A protein surface that mixes greasy side chains with charges and exposed backbone poses an awkward chemical problem: a binder has to cover the hydrophobic parts while compensating any polar groups it strips of water. The site here, on an RCK N-terminal domain-containing protein from Alicyclobacillus, was such a patchwork, with leucine, methionine and valine set among histidine, arginine and aspartate.

The target sequence was: MGHKLLMIACSDEDRWFVDRALAAGLDIRLLVCFEDVQHKMRTWYPDRLLVVPAHKASVTAAVRAEGFAAALVCELEDPIRTALVVQALRDASVPRVMVLSRHPARTQLYLRSGAHDVLCAEDREHLWAAFLNGMSVQEPAS

The starting binder was an antibody Fv: VH: QVQLQQSGPELVRPGVSVKISCKGSGYTFTNSNSHWVKQSHAESLEWIGVISPRFGRINYNQKFKDKATMTVDISSSTAYLELARLTSEDSAIYYCARADIFLRYLDYWGQGTLVTVSS VL: DIVMTQTPKFLLVSAGDKVTITCKASQSIGSHLTWYQQKPGQSPKLLIYYATDRYTGVPDRFTGSGYGTDFTFTISTVQAEDLAVYFCQQSLLQPWTFGGGTKVEIK

Predicted structure:
């Protein structure tokens, strides 16, 4: 049961990443940061949401109970809240915590909070490519 | 229980090819990437490459690109390493190992296959 | 290719001694550093992943530290059963590369 990817989604735009993970055949569960986004995600992905009270201890307990091989955190607007999510996932013993970020200046904060990787790029296509490269084989440069 | 079982030792003459098998059990084969590692002596480990059954992708260490061919058979959960045109420099222990597709470490290794290329 | 330089190559120690092995990467690898133990006649065994995290069942005497280019592996109180060759390995970029190994022998 520990071979699932937990995705932290905080905006409607994060659906782009969820759809690509599903198209790649990944077994995913969603933790959604805001109630309005959660209602939409439930409609789009009715059996994938991990619904918990929005505080660190409840997140840690639920994540630990279900068990995940890795987590992919879509960066929130507030870097402190993103860092707290990272801490909760590490407290839940998730073996690999990755953060998708568009803000290079925040990298050290997330790493110090326990992230194993901070994948930083300006656009979603490069962020997704960086994530896939961490899971799949990259051909060597010629 | 995760286990990687490799085929037995090979004693061969120079110039022939050998094909080593690595059967995985106790896990879903497509949830892992198969890696191959050469050990020429006790203090020398060399990464040969990786093959991903789920993504259908292969990456070879350039040092081995003309020597090694990796394949998988998903239906039998078996990875293969073929070594071509063997010389004495190919005499080594060859390991298969796995990494979960989400993780970047080799958590299970096969028992190794000794390849000896006689003069 | 990222070159992993592992020192020392050999240690002869007594049971109860502290063992320290260092591994230096030719460029930053962040936390993508793994430590393996290979006992005589056996396959390598995973001890530490992501520089600092102990794999399941690995005793507390084995610890890892470091980030970027400089990494340290420590056996706090070495035991007779720890006789092995120890390898570091980077997994940031393919080809994945190993250190040259450290042979630890117990008097």
């Amino acid at each position: 049961m520990g071979h699932k990817l937990l995705m932290i989604a905080c905006s409607d735009e994060d659906r782009w990443f969820v759809d690509r993970a599903l198209a790649a055949g990944l077994d995913i569960r969603l933790l959604v940061c805001f109630e309005d986004v959660q209602h939409k995600m439930r409609t789009w992905y009715p059996d994938r949401l991990l619904v918990v009270p929005a505080h660190k201890a409840s997140v840690t307990a639920a994540v630990r109970a279900e068990g995940f091989a890795a987590a992919l955190v879509c960066e929130l607007e507030d870097p402190i809240r993103t860092a707290l999510v990272v801490q909760a996932l590490r407290d839940a013993s998730v073996p690999r915590v990755m953060v998708l970020s568009r803000h290079p200046a925040r990298t050290q904060l997330y790493l110090r909070s326990g992230a194993h990787d901070v994948l930083c790029a300006e656009d979603r296509e490069h962020l997704w490519a960086a994530f896939l490269n961490g899971m799949s084989v990259q051909e060597p440069a010629s | 229980q995760v286990q990687l079982q490799q085929s037995g030792p090979e004693l061969v003459r120079p110039g022939v090819s050998v094909k080593i098998s690595c059967k995985g059990s106790g896990y879903t084969f497509t949830n892992s990437n198969s890696h191959w590692v050469k050990q020429s002596h006790a203090e020398s480990l060399e990464w040969i490459g990786v093959i991903s059954p789920r993504f259908g992708r292969i990456n070879y260490n350039q040092k081995f690109k003309d020597k090694a061919t990796m394949t998988v058979d998903i239906s039998s959960s078996t990875a293969y390493l073929e070594l071509a045109r063997l010389t004495s420099e190919d005499s080594a222990i060859y390991y298969c190992a796995r990494a979960d597709i989400f993780l970047r470490y080799l958590d299970y290794w096969g028992q190794g296959t000794l390849v000896t290329v006689s003069s | 290719d990222i070159v992993m330089t592992q020192t020392p190559k050999f240690l002869l120690v007594s049971a109860g001694d502290k063992v320290t092995i260092t591994c230096k990467a030719s460029q930053s690898i962040g936390s993508h550093l793994t430590w393996y133990q290979q006992k005589p006649g056996q396959s390598p065994k995973l001890l530490i992943y992501y520089a600092t995290d102990r794999y399941t069942g690995v005793p507390d005497r084995f610890t890892g530290s470091g980030y970027g280019t400089d990494f340290t592996f420590t056996i706090s109180t070495v035991q007779a059963e720890d006789l092995a060759v120890y390898f570091c390995q980077q997994s940031l970029l393919q080809p994945w590369t190993f250190g040259g190994g450290t042979k630890v022998e117990i008097k």

HC and LC mark the antibody's heavy and light chains, and numbering is sequential along each chain. Every structure and binding effect described here was computed, not measured. Each variant was built on, and compared with, the best design up to that point, called the baseline.

The first variant changed HC phenylalanine 102 to isoleucine, and predicted binding was greatly reduced. In CDR-H3, the phenylalanine had nestled among the target's His3, Leu5, Leu26, Ala70 and Met135, while its backbone hydrogen-bonded to Arg96. With isoleucine, no reliable model of the complex emerged. Both residues are hydrophobic, so the ring's size and flat shape probably mattered.

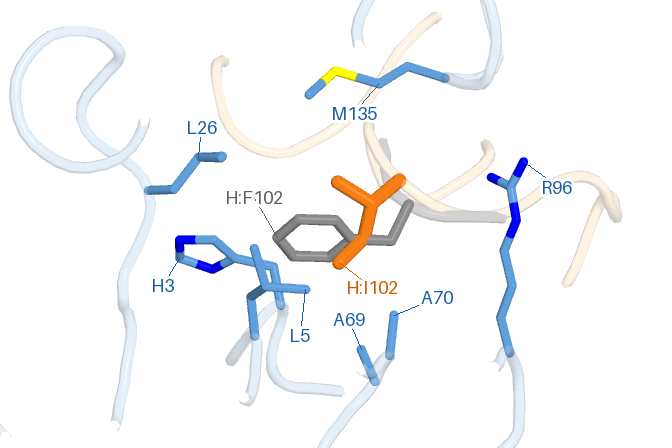
HC phenylalanine 102 (old side chain, gray) to isoleucine (new, orange), among target residues (blue) including His3, Leu5, Leu26 and Met135. In every panel, a dashed line is a polar contact in that particular model; some don't hold up in repeat predictions, and the text doesn't count them.

Changing HC phenylalanine 102 to tryptophan together with LC serine 31 to aspartate sent computed binding sharply down. Again the antibody could not be placed with confidence. Tryptophan may have been too bulky for the phenylalanine's niche, or aspartate may have disrupted the CDR-L1 serine's hydrogen bond to the backbone of target His116. The two effects could not be separated.

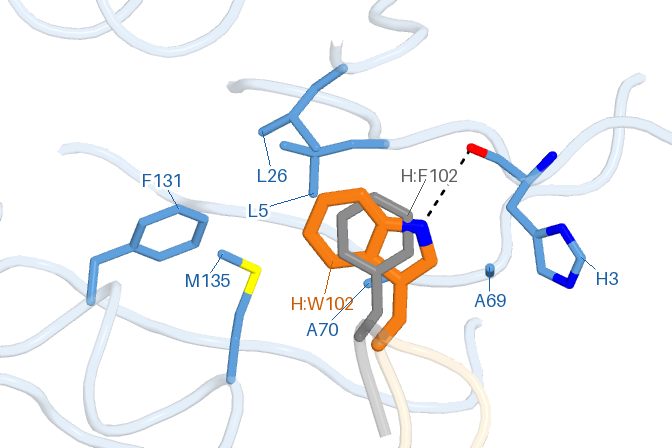
HC phenylalanine 102 to tryptophan, with target His3, Leu5, Leu26, Phe131 and Met135.

Mutating HC arginine 104 to lysine left predicted binding essentially unchanged, so the starting design remained the baseline. This CDR-H3 arginine had rested against target Gly134 and Arg96, bringing two positive charges close together. Lysine gave up the Gly134 contact but stayed beside Arg96, presumably preserving any repulsion.

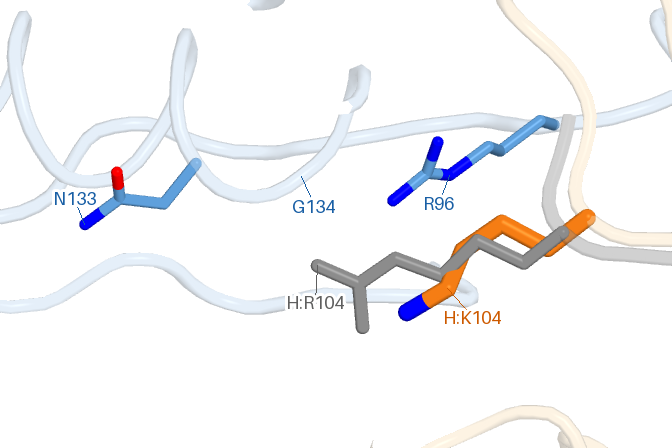
HC arginine 104 to lysine, beside target Arg96, Asn133 and Gly134.

The next variant combined HC arginine 54 to lysine with LC leucine 93 to alanine, and predicted binding improved. Both mutations entered the baseline. In CDR-H2, lysine kept the arginine's hydrogen bond to the backbone of target Gly25, while LC position 93, in CDR-L3, had no lasting contact in either form. Elsewhere, HC Arg57 shifted from target Val137 to Gln138, and LC Tyr49 met target Pro95. These rearrangements did not clearly explain the gain.

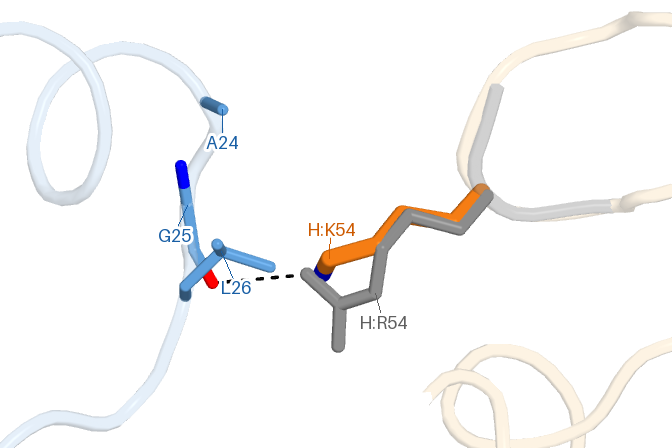
HC arginine 54 to lysine, near target Ala24, Gly25 and Leu26.

Taking HC tyrosine 105 to aspartate was predicted to weaken binding, and the tyrosine stayed. This CDR-H3 residue had only grazed target Met1 and Pro95, and aspartate made no persistent contact. HC Arg57 also lost its hydrogen bond to target Gln138. With so little direct contact at stake, the ring may have served mainly to support its own loop.

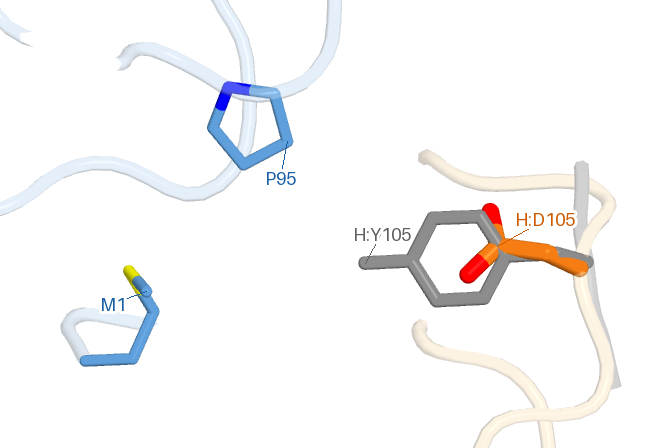
HC tyrosine 105 to aspartate, with target Met1 and Pro95.

With HC arginine 57 to serine and HC tyrosine 105 to phenylalanine, computed binding went up, and the pair was carried forward. In CDR-H2, serine gave up the arginine's hydrogen bond and packing with target Gln138, merely brushing the stretch from Ser136 to Gln138. Phenylalanine preserved a ring at HC position 105 without steadily touching the target. Nearby, HC Phe102 gained contact with target Lys4, and HC Leu103 with target Ala69. CDR-H3 may have settled more snugly, though neither mutation could be credited alone.

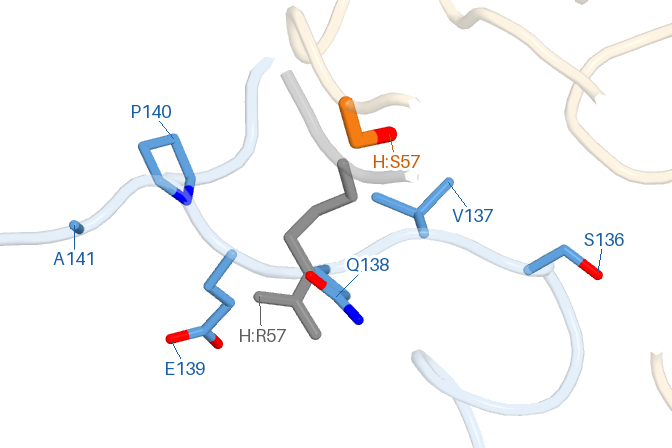
HC arginine 57 to serine, along the target loop from Ser136 to Ala141.

A variant carrying LC serine 31 to methionine and LC aspartate 53 to tyrosine was expected to be a much weaker binder and was set aside. Methionine lay against target His116, which serine had only skimmed in this baseline. In CDR-L2, tyrosine replaced the aspartate's salt bridge to target Arg90 with a hydrogen bond and packing. The larger side chains may have fitted poorly, but the contacts alone did not account for so large a drop.

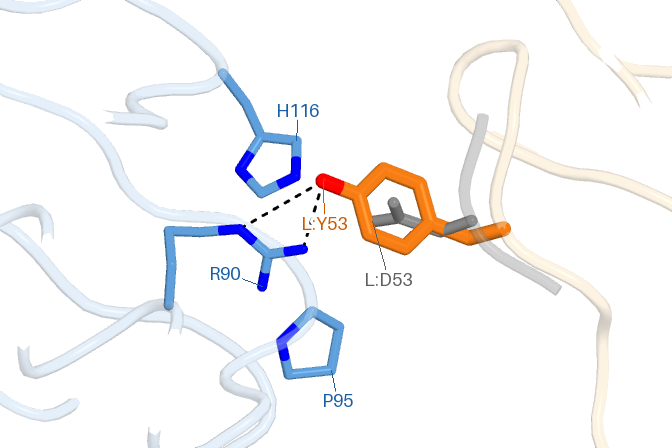
LC aspartate 53 to tyrosine, with target Arg90, Pro95 and His116.

Pairing HC isoleucine 101 to tyrosine with HC phenylalanine 102 to arginine greatly reduced predicted binding. No dependable bound arrangement was found. The isoleucine had made only glancing contact with target Leu26 and Met135, whereas the phenylalanine was surrounded by largely nonpolar target residues. Burying a charge there would probably be costly, although the added bulk of tyrosine could also have contributed.

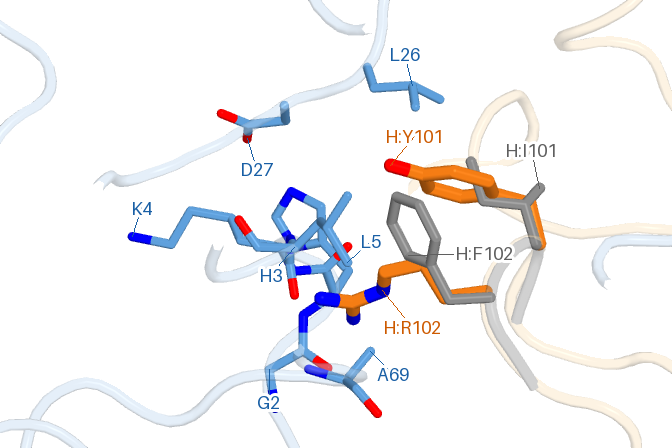
HC isoleucine 101 to tyrosine and phenylalanine 102 to arginine, laid onto the earlier design's pose near target His3, Lys4, Leu5 and Leu26.

When HC serine 57 to arginine was combined with HC arginine 104 to lysine, computed binding held about level, and neither was kept. The restored arginine leaned on target Val137. Lysine again sat near target Arg96, and it lost the packing and backbone hydrogen bond to Gly134. Since that lysine had been neutral on its own, the result suggested little preference between serine and arginine at HC position 57.

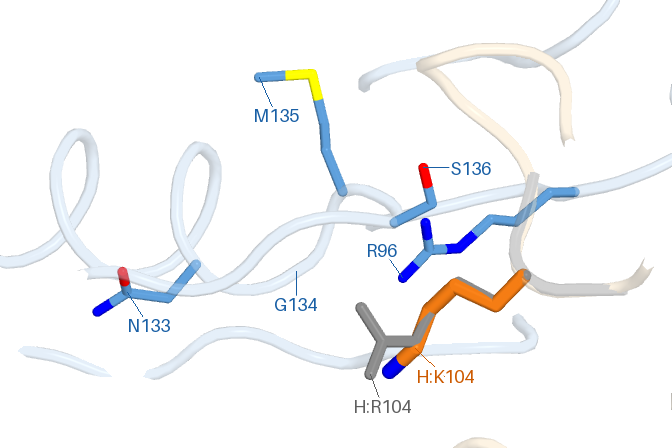
HC arginine 104 to lysine, with target Arg96 and Asn133 through Ser136.

The single mutation LC glycine 30 to arginine was predicted to strengthen binding and joined the baseline. Glycine had offered the target no stable contact from this spot in CDR-L1. Arginine reached across to lie against target Leu111, hydrogen-bond to the backbone of His116 and form a salt bridge with Asp117. Its long hydrocarbon stem and positive tip appeared well matched to a patch where a leucine neighbored an acid.

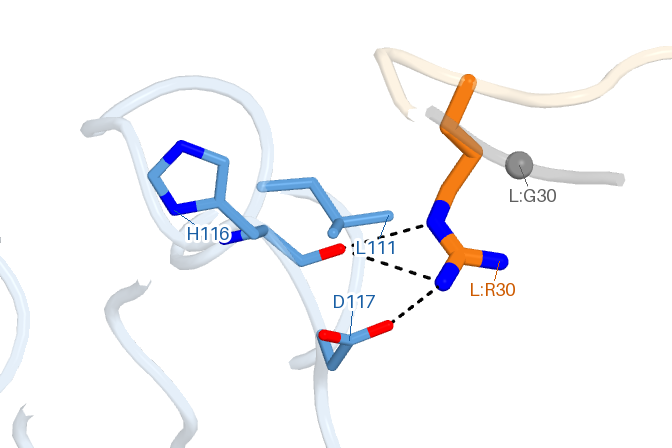
LC glycine 30 to arginine, with target Leu111, His116 and Asp117.

After HC serine 32 to glycine, predicted binding was about the same, and the baseline kept its serine. Neither residue engaged the target consistently from this CDR-H1 position, which fitted the lack of effect.

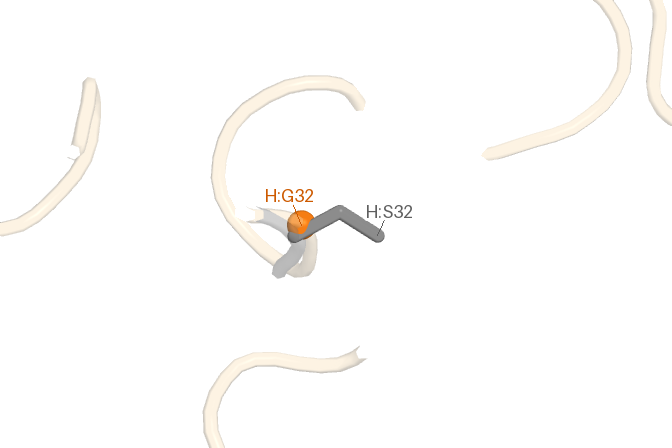
HC serine 32 to glycine, with no target residue close enough to be drawn.

Switching HC serine 57 to aspartate made computed binding fall steeply, so the mutation was dropped. In this baseline, serine hydrogen-bonded to the backbone of target Gln138. Aspartate bonded to Ser136 instead and touched Val137 and Gln138. Meanwhile, HC Asn33 lost its hydrogen bond to the backbone of target Met135, and HC Lys54 and Phe55 lost contact with target Leu26 and Leu132, respectively. As serine and arginine had both been tolerated, the negative charge may have unsettled this side of the interface.

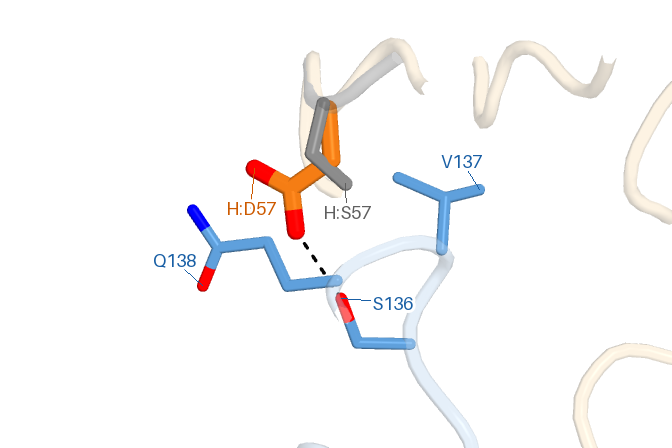
HC serine 57 to aspartate, beside target Ser136, Val137 and Gln138.

HC aspartate 100 to leucine, made alongside LC tyrosine 50 to tryptophan, was predicted to weaken binding severely, and the baseline stood. In CDR-H3, leucine traded a hydrogen bond to target His3 for contact with Met1, and HC Asn31 and Ile101 lost hold of His3 too. In CDR-L2, tryptophan retained the tyrosine's contacts with target Pro95, Arg96 and His116 and added a hydrogen bond to the Pro95 backbone. The broad retreat from His3 was a plausible cause, but a cost from the larger ring could not be excluded.

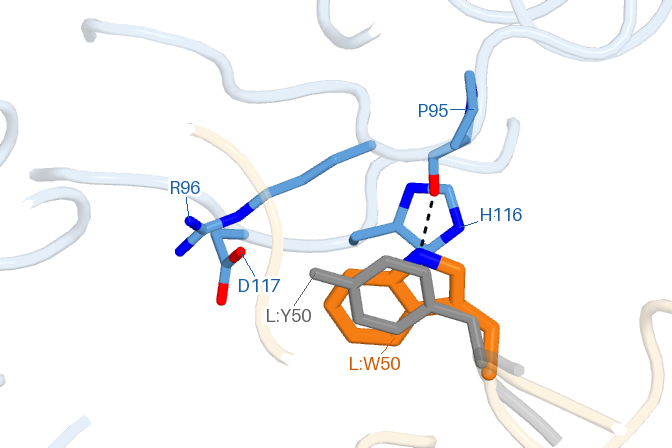
LC tyrosine 50 to tryptophan, with target Pro95, Arg96, His116 and Asp117.

A variant with HC arginine 104 to glutamine and LC aspartate 53 to proline was expected to be a stronger binder, and both mutations were kept. Where arginine had pressed against target Arg96, neutral glutamine hydrogen-bonded to Ser136 and the backbone of Gly134 and rested on Met135. Proline gave up the salt bridge to target Arg90 and made no steady contact in return. Relief of charge repulsion and the new hydrogen bonds offered a likely explanation, though glutamine was never tested alone.

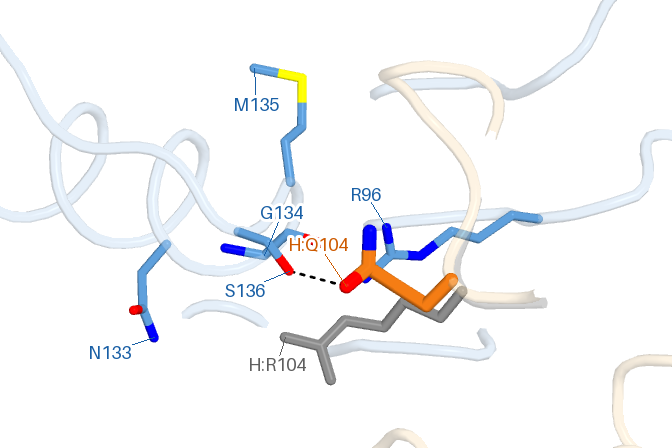
HC arginine 104 to glutamine, with target Arg96, Gly134, Met135 and Ser136.

That variant was the best design overall, with a confidently modelled interface and predicted binding far above that of the start. It carried HC Lys54, Ser57, Gln104 and Phe105, along with LC Arg30, Pro53 and Ala93.

Its sequence was: VH: QVQLQQSGPELVRPGVSVKISCKGSGYTFTNSNSHWVKQSHAESLEWIGVISPKFGSINYNQKFKDKATMTVDISSSTAYLELARLTSEDSAIYYCARADIFLQFLDYWGQGTLVTVSS VL: DIVMTQTPKFLLVSAGDKVTITCKASQSIRSHLTWYQQKPGQSPKLLIYYATPRYTGVPDRFTGSGYGTDFTFTISTVQAEDLAVYFCQQSLAQPWTFGGGTKVEIK

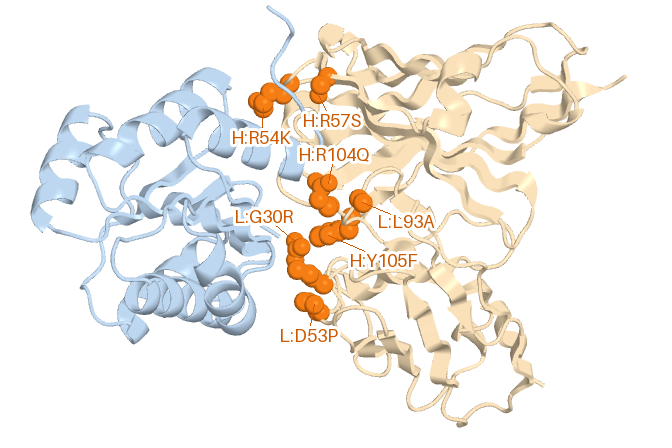
The whole final complex, with the target in pale blue, the binder in pale orange and side chains that differ from the start as orange spheres.

Taken together, the predictions favored a phenylalanine at HC position 102, seated among target His3, Leu5, Leu26, Ala70 and Met135. Every variant that replaced it fared far worse, although only isoleucine was tried alone. HC Phe55 covered hydrophobic surface around target Leu26 and Leu132, and LC Tyr50 lay across target Pro95, Arg96 and His116, but their individual contributions were not isolated. The clearest single gain came from a long, positive side chain at LC position 30, within reach of target Asp117.

More tentatively, the predictions favored a neutral hydrogen-bonding residue at HC position 104 over a positive charge beside target Arg96, and an aromatic ring at HC position 105. They disfavored aspartate at HC positions 57 and 105, as well as the paired moves to bulkier residues at LC positions 31 and 53, and at HC position 100 with LC position 50. The salt bridge to target Arg90 appeared dispensable, and new contacts at a mutated position did not by themselves ensure better computed binding.